The target is methylated-DNA--protein-cysteine methyltransferase from unclassified candidate division Zixibacteria.

Target sequence: MMKLYIDTYSDRKFGKLVVAVTEKGLRLFSYGEKTALKKFIKHAKKYNLMPVEGNGKTRNIKKQLIEYFHDKRRSFSVKLDIGYLSPFTRRVLKAACKIPYGEIATYGQLACRAGSPGASRAVGQMMAKNPIPIVIPCHRVIGSNGSLTGFGGGLGLKKRLLEKEGIVVRKGMVVRD

Starting minibinder: MSFIQVFAILFELLQFLEQVKKNPDDRKEFKEKIEKLKEQFDSNSDFYDVVIEILEDMKKQLK

The two are predicted to dock like this:
């Protein structure tokens, strides 16, 4: 049974965060212990992963997250454990990783970059179910009209992340002033 | 109790639940274990409320 190394971090602004790492890399991330408990236990059961105490890899990811939240880091240098996902899902998530800090893309643009123009609805579902938010920056993916739909962490957090990155949000929509 | 300690307990219970679904004799013991564990997670926090919710869901799967 492959081990799932789990660790937590408490951020003054964003609350408690939970990270999970396997031998293959960063596997899961969640904001909030409540959400993490539901998400991670279902995932661990489905993929037969044994939960254990965090290690050096979880400490490295925590350091990068702390730096990101304290405006000392704009990109992450970590291996991702997403090989269990379908090839299409992996292409979409990897395309999302290419959206730079402080920039946005629409679901349709992301679908095109992933090699499947016209798959914007499926892309939206993938962003809502993103196993590793923030590191895979689903908060940077928005509706064609600028709306903040399709984020599994709640629209309040998505707005806070976008504003942290210098993007103006008004009435649930990105504004390009 | 730490997040990982709670998680490990719930994970072990989920694995036991799969065995219990196949053996009616074990369902009473499982349900009694759930009730005993709920005493440890008596609601002092929103996190423990979620733990209790998960434990109740496990019981519901046994009908």
């Amino acid at each position: 049974m492959m081990k799932l190394y789990i660790d937590t971090y408490s951020d003054r602004k964003f609350g408690k965060l939970v990270v999970a790492v396997t031998e293959k890399g960063l596997r899961l991330f969640s904001y909030g212990e409540k959400t993490a408990l539901k998400k991670f236990i279902k995932h661990a059961k489905k993929y037969n992963l044994m939960p254990v105490e965090g290690n050096g890899k979880t400490r490295n990811i925590k350091k990068q997250l702390i730096e990101y939240f304290h405006d000392k880091r704009r990109s992450f240098s970590v291996k991702l454990d997403i090989g269990y996902l379908s090839p299409f899902t992996r292409r979409v998530l990897k395309a999302a990783c290419k959206i730079p800090y402080g920039e946005i893309a629409t679901y349709g643009q992301l679908a095109c970059r992933a090699g499947s123009p016209g798959a914007s609805r499926a892309v939206g579902q993938m962003m809502a179910k993103n196993p590793i938010p923030i590191v895979i920056p689903c908060h940077r993916v928005i509706g064609s009209n600028g709306s903040l739909t399709g984020f599994g962490g709640g629209l309040g957090l998505k707005k806070r992340l976008l504003e942290k990155e210098g993007i103006v949000v008004r009435k649930g929509m990105v504004v390009r002033d | 109790m730490s997040f990982i300690q709670v998680f490990a307990i719930l994970f072990e219970l989920l694995q036991f639940l799969e065995q219990v679904k196949k053996n009616p004799d074990d369902r009473k013991e499982f349900k009694e274990k759930i009730e005993k564990l709920k005493e440890q997670f008596d609601s002092n926090s929103d996190f423990y409320d979620v733990v209790i919710e998960i434990l109740e869901d496990m019981k519901k799967q046994l009908k």

All structures and reported effects on binding come from computation, not experiment.

## Variant 1

The substitutions are F3N and F7I, and the predicted hold on the target is much looser. In the starting binder, Phe3 and Phe7 of helix 1 cover a hydrophobic target patch that includes Ile6, Val18, Leu37 and Phe40. The variant has no reliable pose, so its contacts are unknown, but polar asparagine plausibly suits this surface poorly.

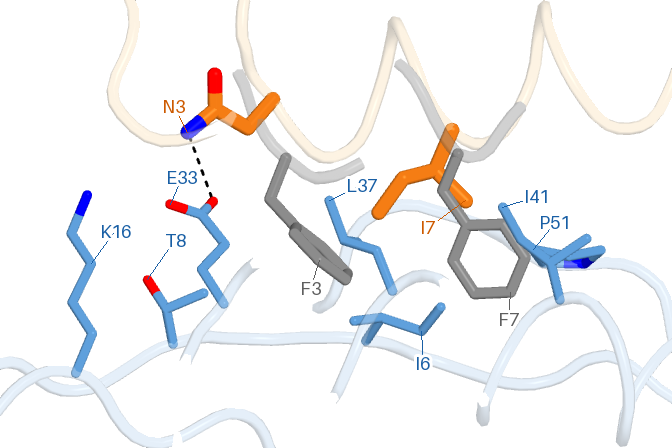
F3N and F7I near target Ile6, Leu37 and Ile41, with old side chains gray, new ones orange and target residues blue. Here and below, any dashes link polar atoms that lie close in one sampled model; only those that persist from model to model count as bonds in the text.

## Variant 2

Predicted binding after F3L and I4L is worse than that of the current lead, still the starting design. Binder Leu3 keeps target Val18, Glu33 and Leu37 but gives up Ile6, Thr8 and Ala36. Leu4 reaches only target Glu53, whereas isoleucine also met Ile6, Pro51 and Val52. Reduced nonpolar coverage may explain the decline.

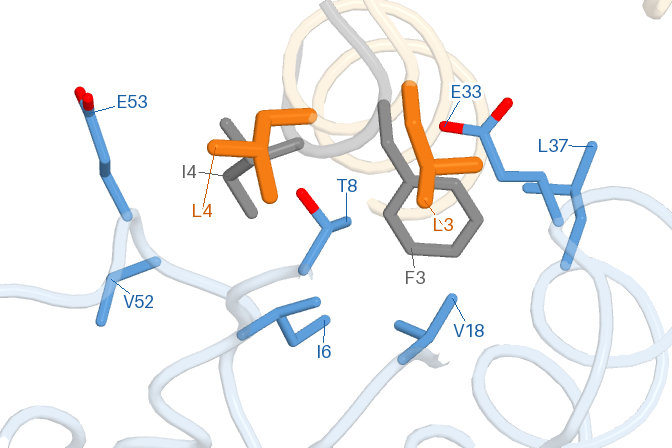
F3L and I4L beside target Ile6, Val18, Leu37 and Glu53.

## Variant 3

With F3Y and L14F, modelled binding deteriorates sharply. Binder Tyr3 hydrogen-bonds to the target backbone at Glu33 and Leu37 but loses Ile6 and Ala36. Phe14 adds contact with target Lys45, while binder Glu18 loses its salt bridge to that lysine. The new hydrogen bonds may not repay the cost of burying a hydroxyl.

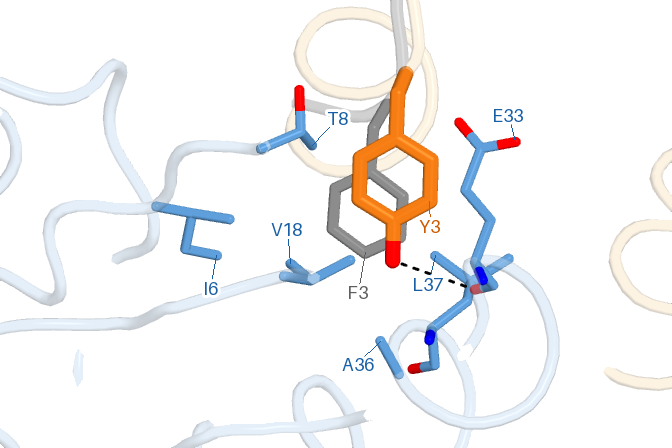
F3Y among target Val18, Glu33, Ala36 and Leu37.

## Variant 4

F3L with F7L is predicted to benefit binding, and this variant becomes the current lead. Binder Leu3 makes the same contacts as in variant 2. Leu7 retains target Leu37, Phe40, Ile41 and Pro51, releasing Ile6 and Ala44. Lost contacts do not explain a gain, though two leucines may seat the helix more comfortably than two rigid rings.

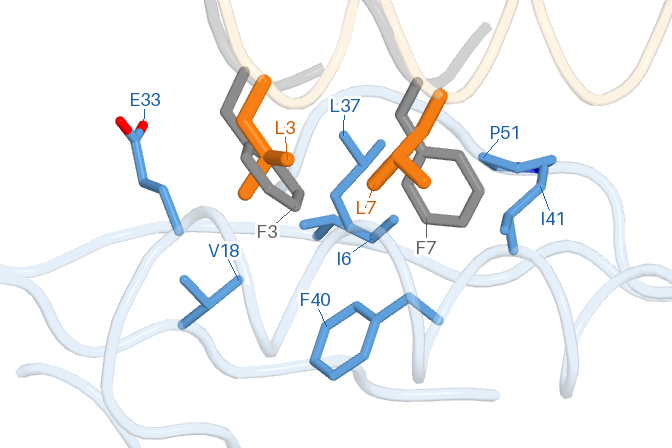
F3L and F7L against target Val18, Leu37, Phe40 and Ile41.

## Variant 5

L14H and Q15L tighten the predicted hold, and both carry forward into the new lead. Binder His14 keeps target Lys45 but leaves Ile41. Leu15 rests against target Met1, which glutamine only grazed, and binder Phe11 gains target Asn48. Target Lys45 loses both its salt bridge with binder Glu18 and its unfavorable proximity to binder Lys21. Nonpolar contact at Met1 is a plausible contributor.

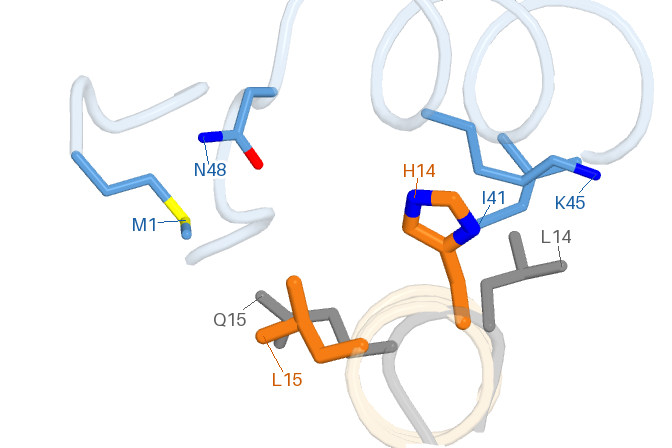
L14H and Q15L near target Met1, Ile41, Lys45 and Asn48.

## Variant 6

After V51A and I54T, computed binding is on par with the current lead, which stays in place. Both positions lie in binder helix 3. Ala51 skims target Leu37 as valine did, and Thr54 loses isoleucine's faint contact with target Ile41. Such peripheral side chains seem to contribute little.

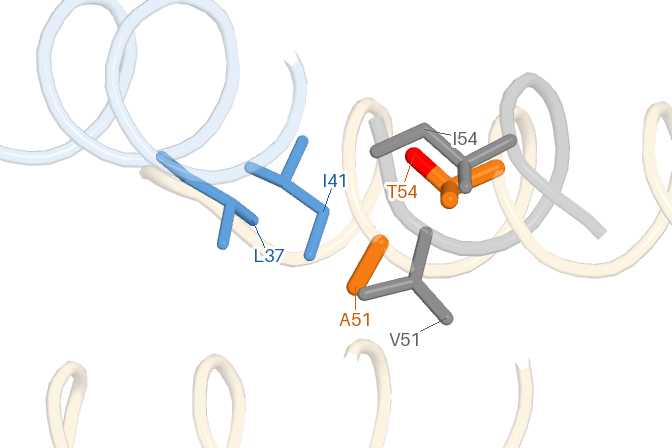
V51A and I54T near target Leu37 and Ile41.

## Variant 7

For A8Q with V50T, predicted binding is essentially unchanged, and neither is kept. Binder Gln8 lies against target Pro51 and hydrogen-bonds to its backbone, where alanine hardly reached. Thr50, similar in shape to valine, preserves contact with target Leu37 and Lys38. An exposed hydrogen bond may add little because water offers the same interaction.

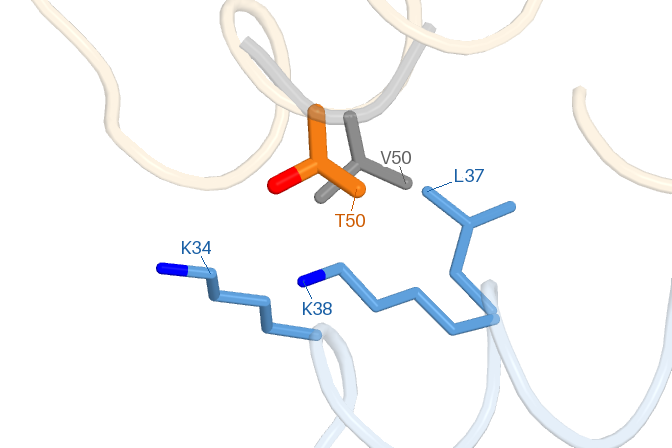
V50T beside target Lys34, Leu37 and Lys38.

## Variant 8

E12R with I54T is likely neutral for binding, so the lead stands. Binder position 12 makes no lasting target contact with either charge, and Thr54 only brushes target Ile41 and Lys45. This again suggests that position 54 is peripheral.

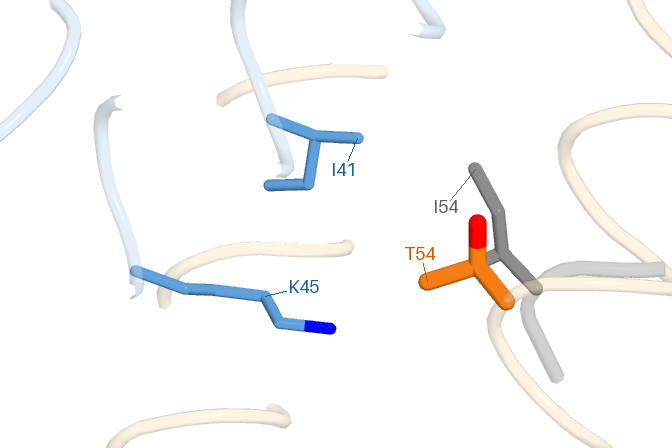
I54T near target Ile41 and Lys45.

## Variant 9

I4S and L7R leave the predicted hold far looser. In the current lead, binder Ile4 meets target Ile6 and Glu53, while Leu7 sits among Leu37, Phe40, Ile41 and Pro51. The variant cannot be placed with confidence. Serine removes nonpolar bulk and arginine brings charge to a hydrophobic site, so either could be responsible.

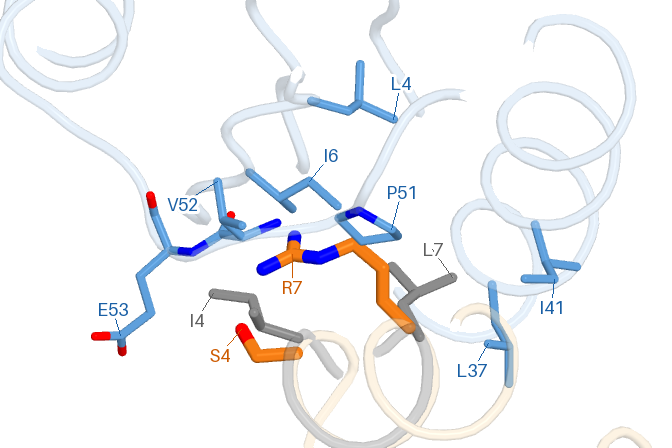
I4S and L7R laid onto the earlier design's pose, near target Ile6, Leu37, Ile41 and Pro51.

## Variant 10

Modelled binding after F11A and H14F is far worse than that of the current lead. Binder Phe11 spans target Met1, Ala44 and the stretch from Asn48 to Pro51, but alanine reaches only Met50 and Pro51. Phe14 adds target Ile41, apparently too little to compensate. Both variants carrying Phe14 fare badly, so it may also share the blame.

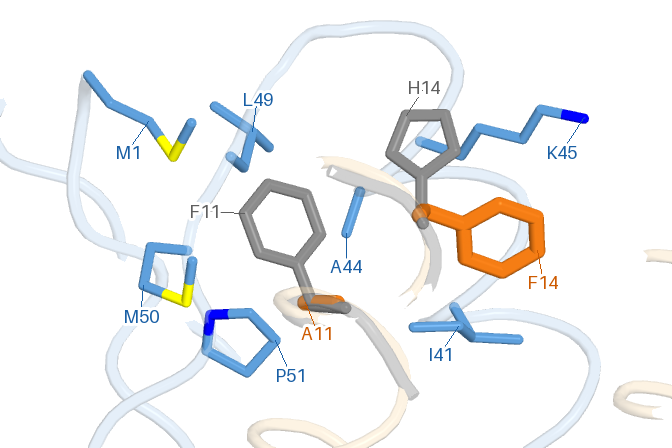
F11A and H14F near target Met1, Ala44, Lys45 and Met50.

## Variant 11

With A8I and L15S, binding is expected to deteriorate greatly. Binder Ile8 gains target Pro51 and Val52, but Leu7 loses Pro51, Ser15 loses Met1, and Phe11 loses Asn48. The bulkier residue at position 8 may displace the helix, or serine may be too small and polar to hold the Met1 end.

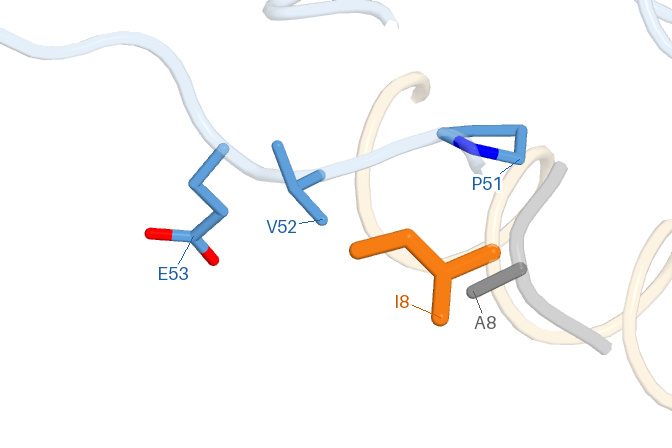
A8I beside target Pro51, Val52 and Glu53.

## Variant 12

L3M with F11I is predicted to be strongly detrimental. Binder Met3 keeps leucine's partners. Ile11 picks up target Ile41 and Lys45 but abandons Met1, Asn48 and Leu49. The contacts point toward position 11, where a short, branched side chain seems unable to reach the target loop.

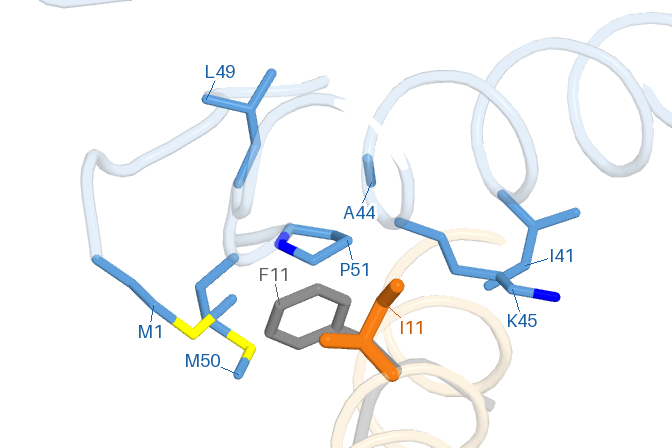
F11I among target Met1, Ile41, Ala44, Lys45 and Leu49.

## Variant 13

F11M and F47M make the predicted hold neither tighter nor looser, and neither is adopted. Binder Met11 loses target Met1 and Leu49 but retains Ala44, Asn48, Met50 and Pro51 and adds Lys45. Met47, in helix 3, keeps target Leu37 and drops Glu33. Methionine's length and flexibility may let it stand in for either ring.

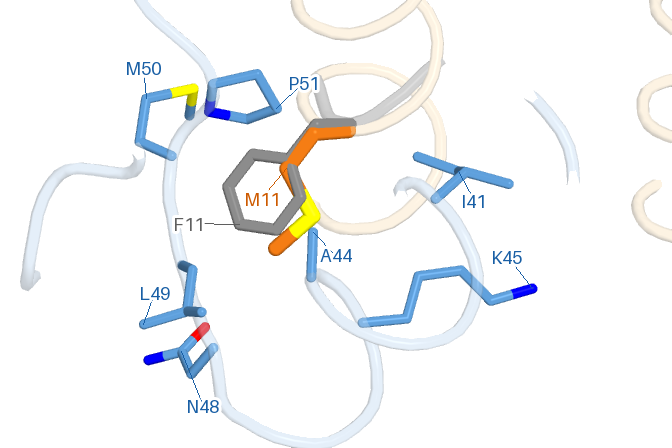
F11M among target Ala44, Asn48, Met50 and Pro51.

## Variant 14

Computed binding after L3V and L7Q falls far below that of the current lead. Binder Val3 no longer reaches target Val18. Gln7 gains target Ile6 and a hydrogen bond to the Ala36 backbone but leaves Ile41 and Pro51. As with arginine, polarity at position 7 probably costs more than it returns, although valine may contribute.

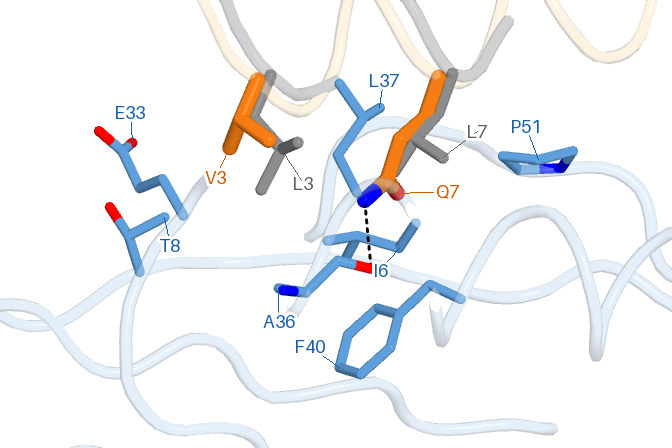
L3V and L7Q near target Ile6, Ala36, Leu37 and Phe40.

## Variant 15

For F11H with I54A, predicted binding deteriorates. Binder His11 keeps target Met1, Met50 and Pro51 and hydrogen-bonds to the Leu49 backbone, but loses Ala44 and Asn48. Ala54 makes no stable contact. Since position 54 tolerated threonine, the smaller, more polar ring at 11 is the likelier cause.

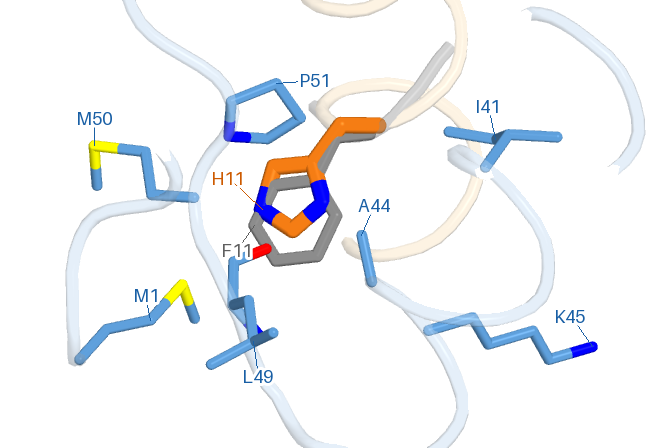
F11H near target Met1, Ala44, Leu49 and Met50.

## Variant 16

L3F with L15N is expected to harm binding substantially. Binder Phe3 recovers target Ile6 and Ala36, and binder Glu53 forms a salt bridge with target Lys38. However, Asn15 loses target Met1 and Phe11 loses Asn48, echoing variant 11. This suggests that position 15 benefits from a nonpolar residue, though the restored ring may also hurt.

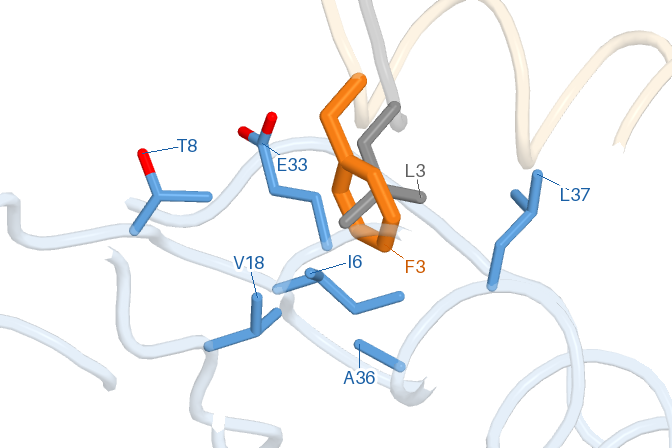
L3F among target Ile6, Val18, Ala36 and Leu37.

## What this target wants

The best design is variant 5, which carries F3L, F7L, L14H and Q15L. It has a confidently modelled interface and is predicted to bind far better than the starting design.

Final sequence: MSLIQVLAILFELHLFLEQVKKNPDDRKEFKEKIEKLKEQFDSNSDFYDVVIEILEDMKKQLK

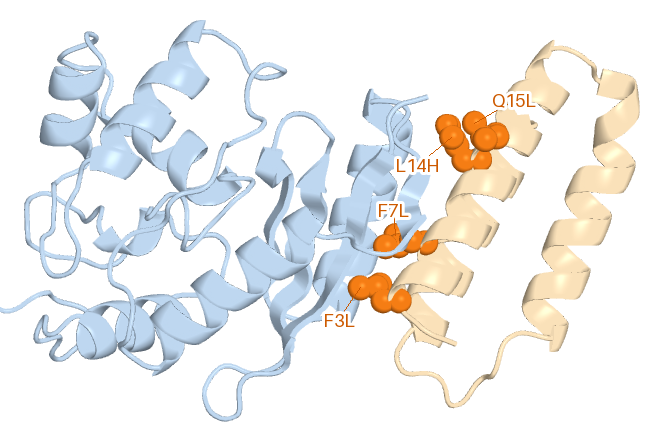
The whole final complex, with the target pale blue, the binder pale orange and side chains that differ from the start as orange spheres.

The predictions favor a largely nonpolar face on binder helix 1. Leucines at 3 and 7 cover the target patch around Val18, Leu37, Phe40 and Ile41, with Ile4 beside target Ile6. Position 11 suits a large hydrophobic residue that reaches target Asn48, Met50 and Pro51, either phenylalanine or possibly methionine. His14 against target Lys45 and Leu15 against target Met1 complete the face. Every substitution was tested in a pair, so individual preferences remain inferences.

In helix 3, binder Phe47 and Val50 support the interface at target Leu37 and appear to tolerate conservative changes, while positions 51 and 54, like 12 in helix 1, seem to matter little. The predictions disfavor polar residues at 3, 7 and 15, short or polar ones at 11, and phenylalanine at 14. No variant that adds a hydrogen bond improves on the lead, so well-fitting hydrophobic contact appears the better priority.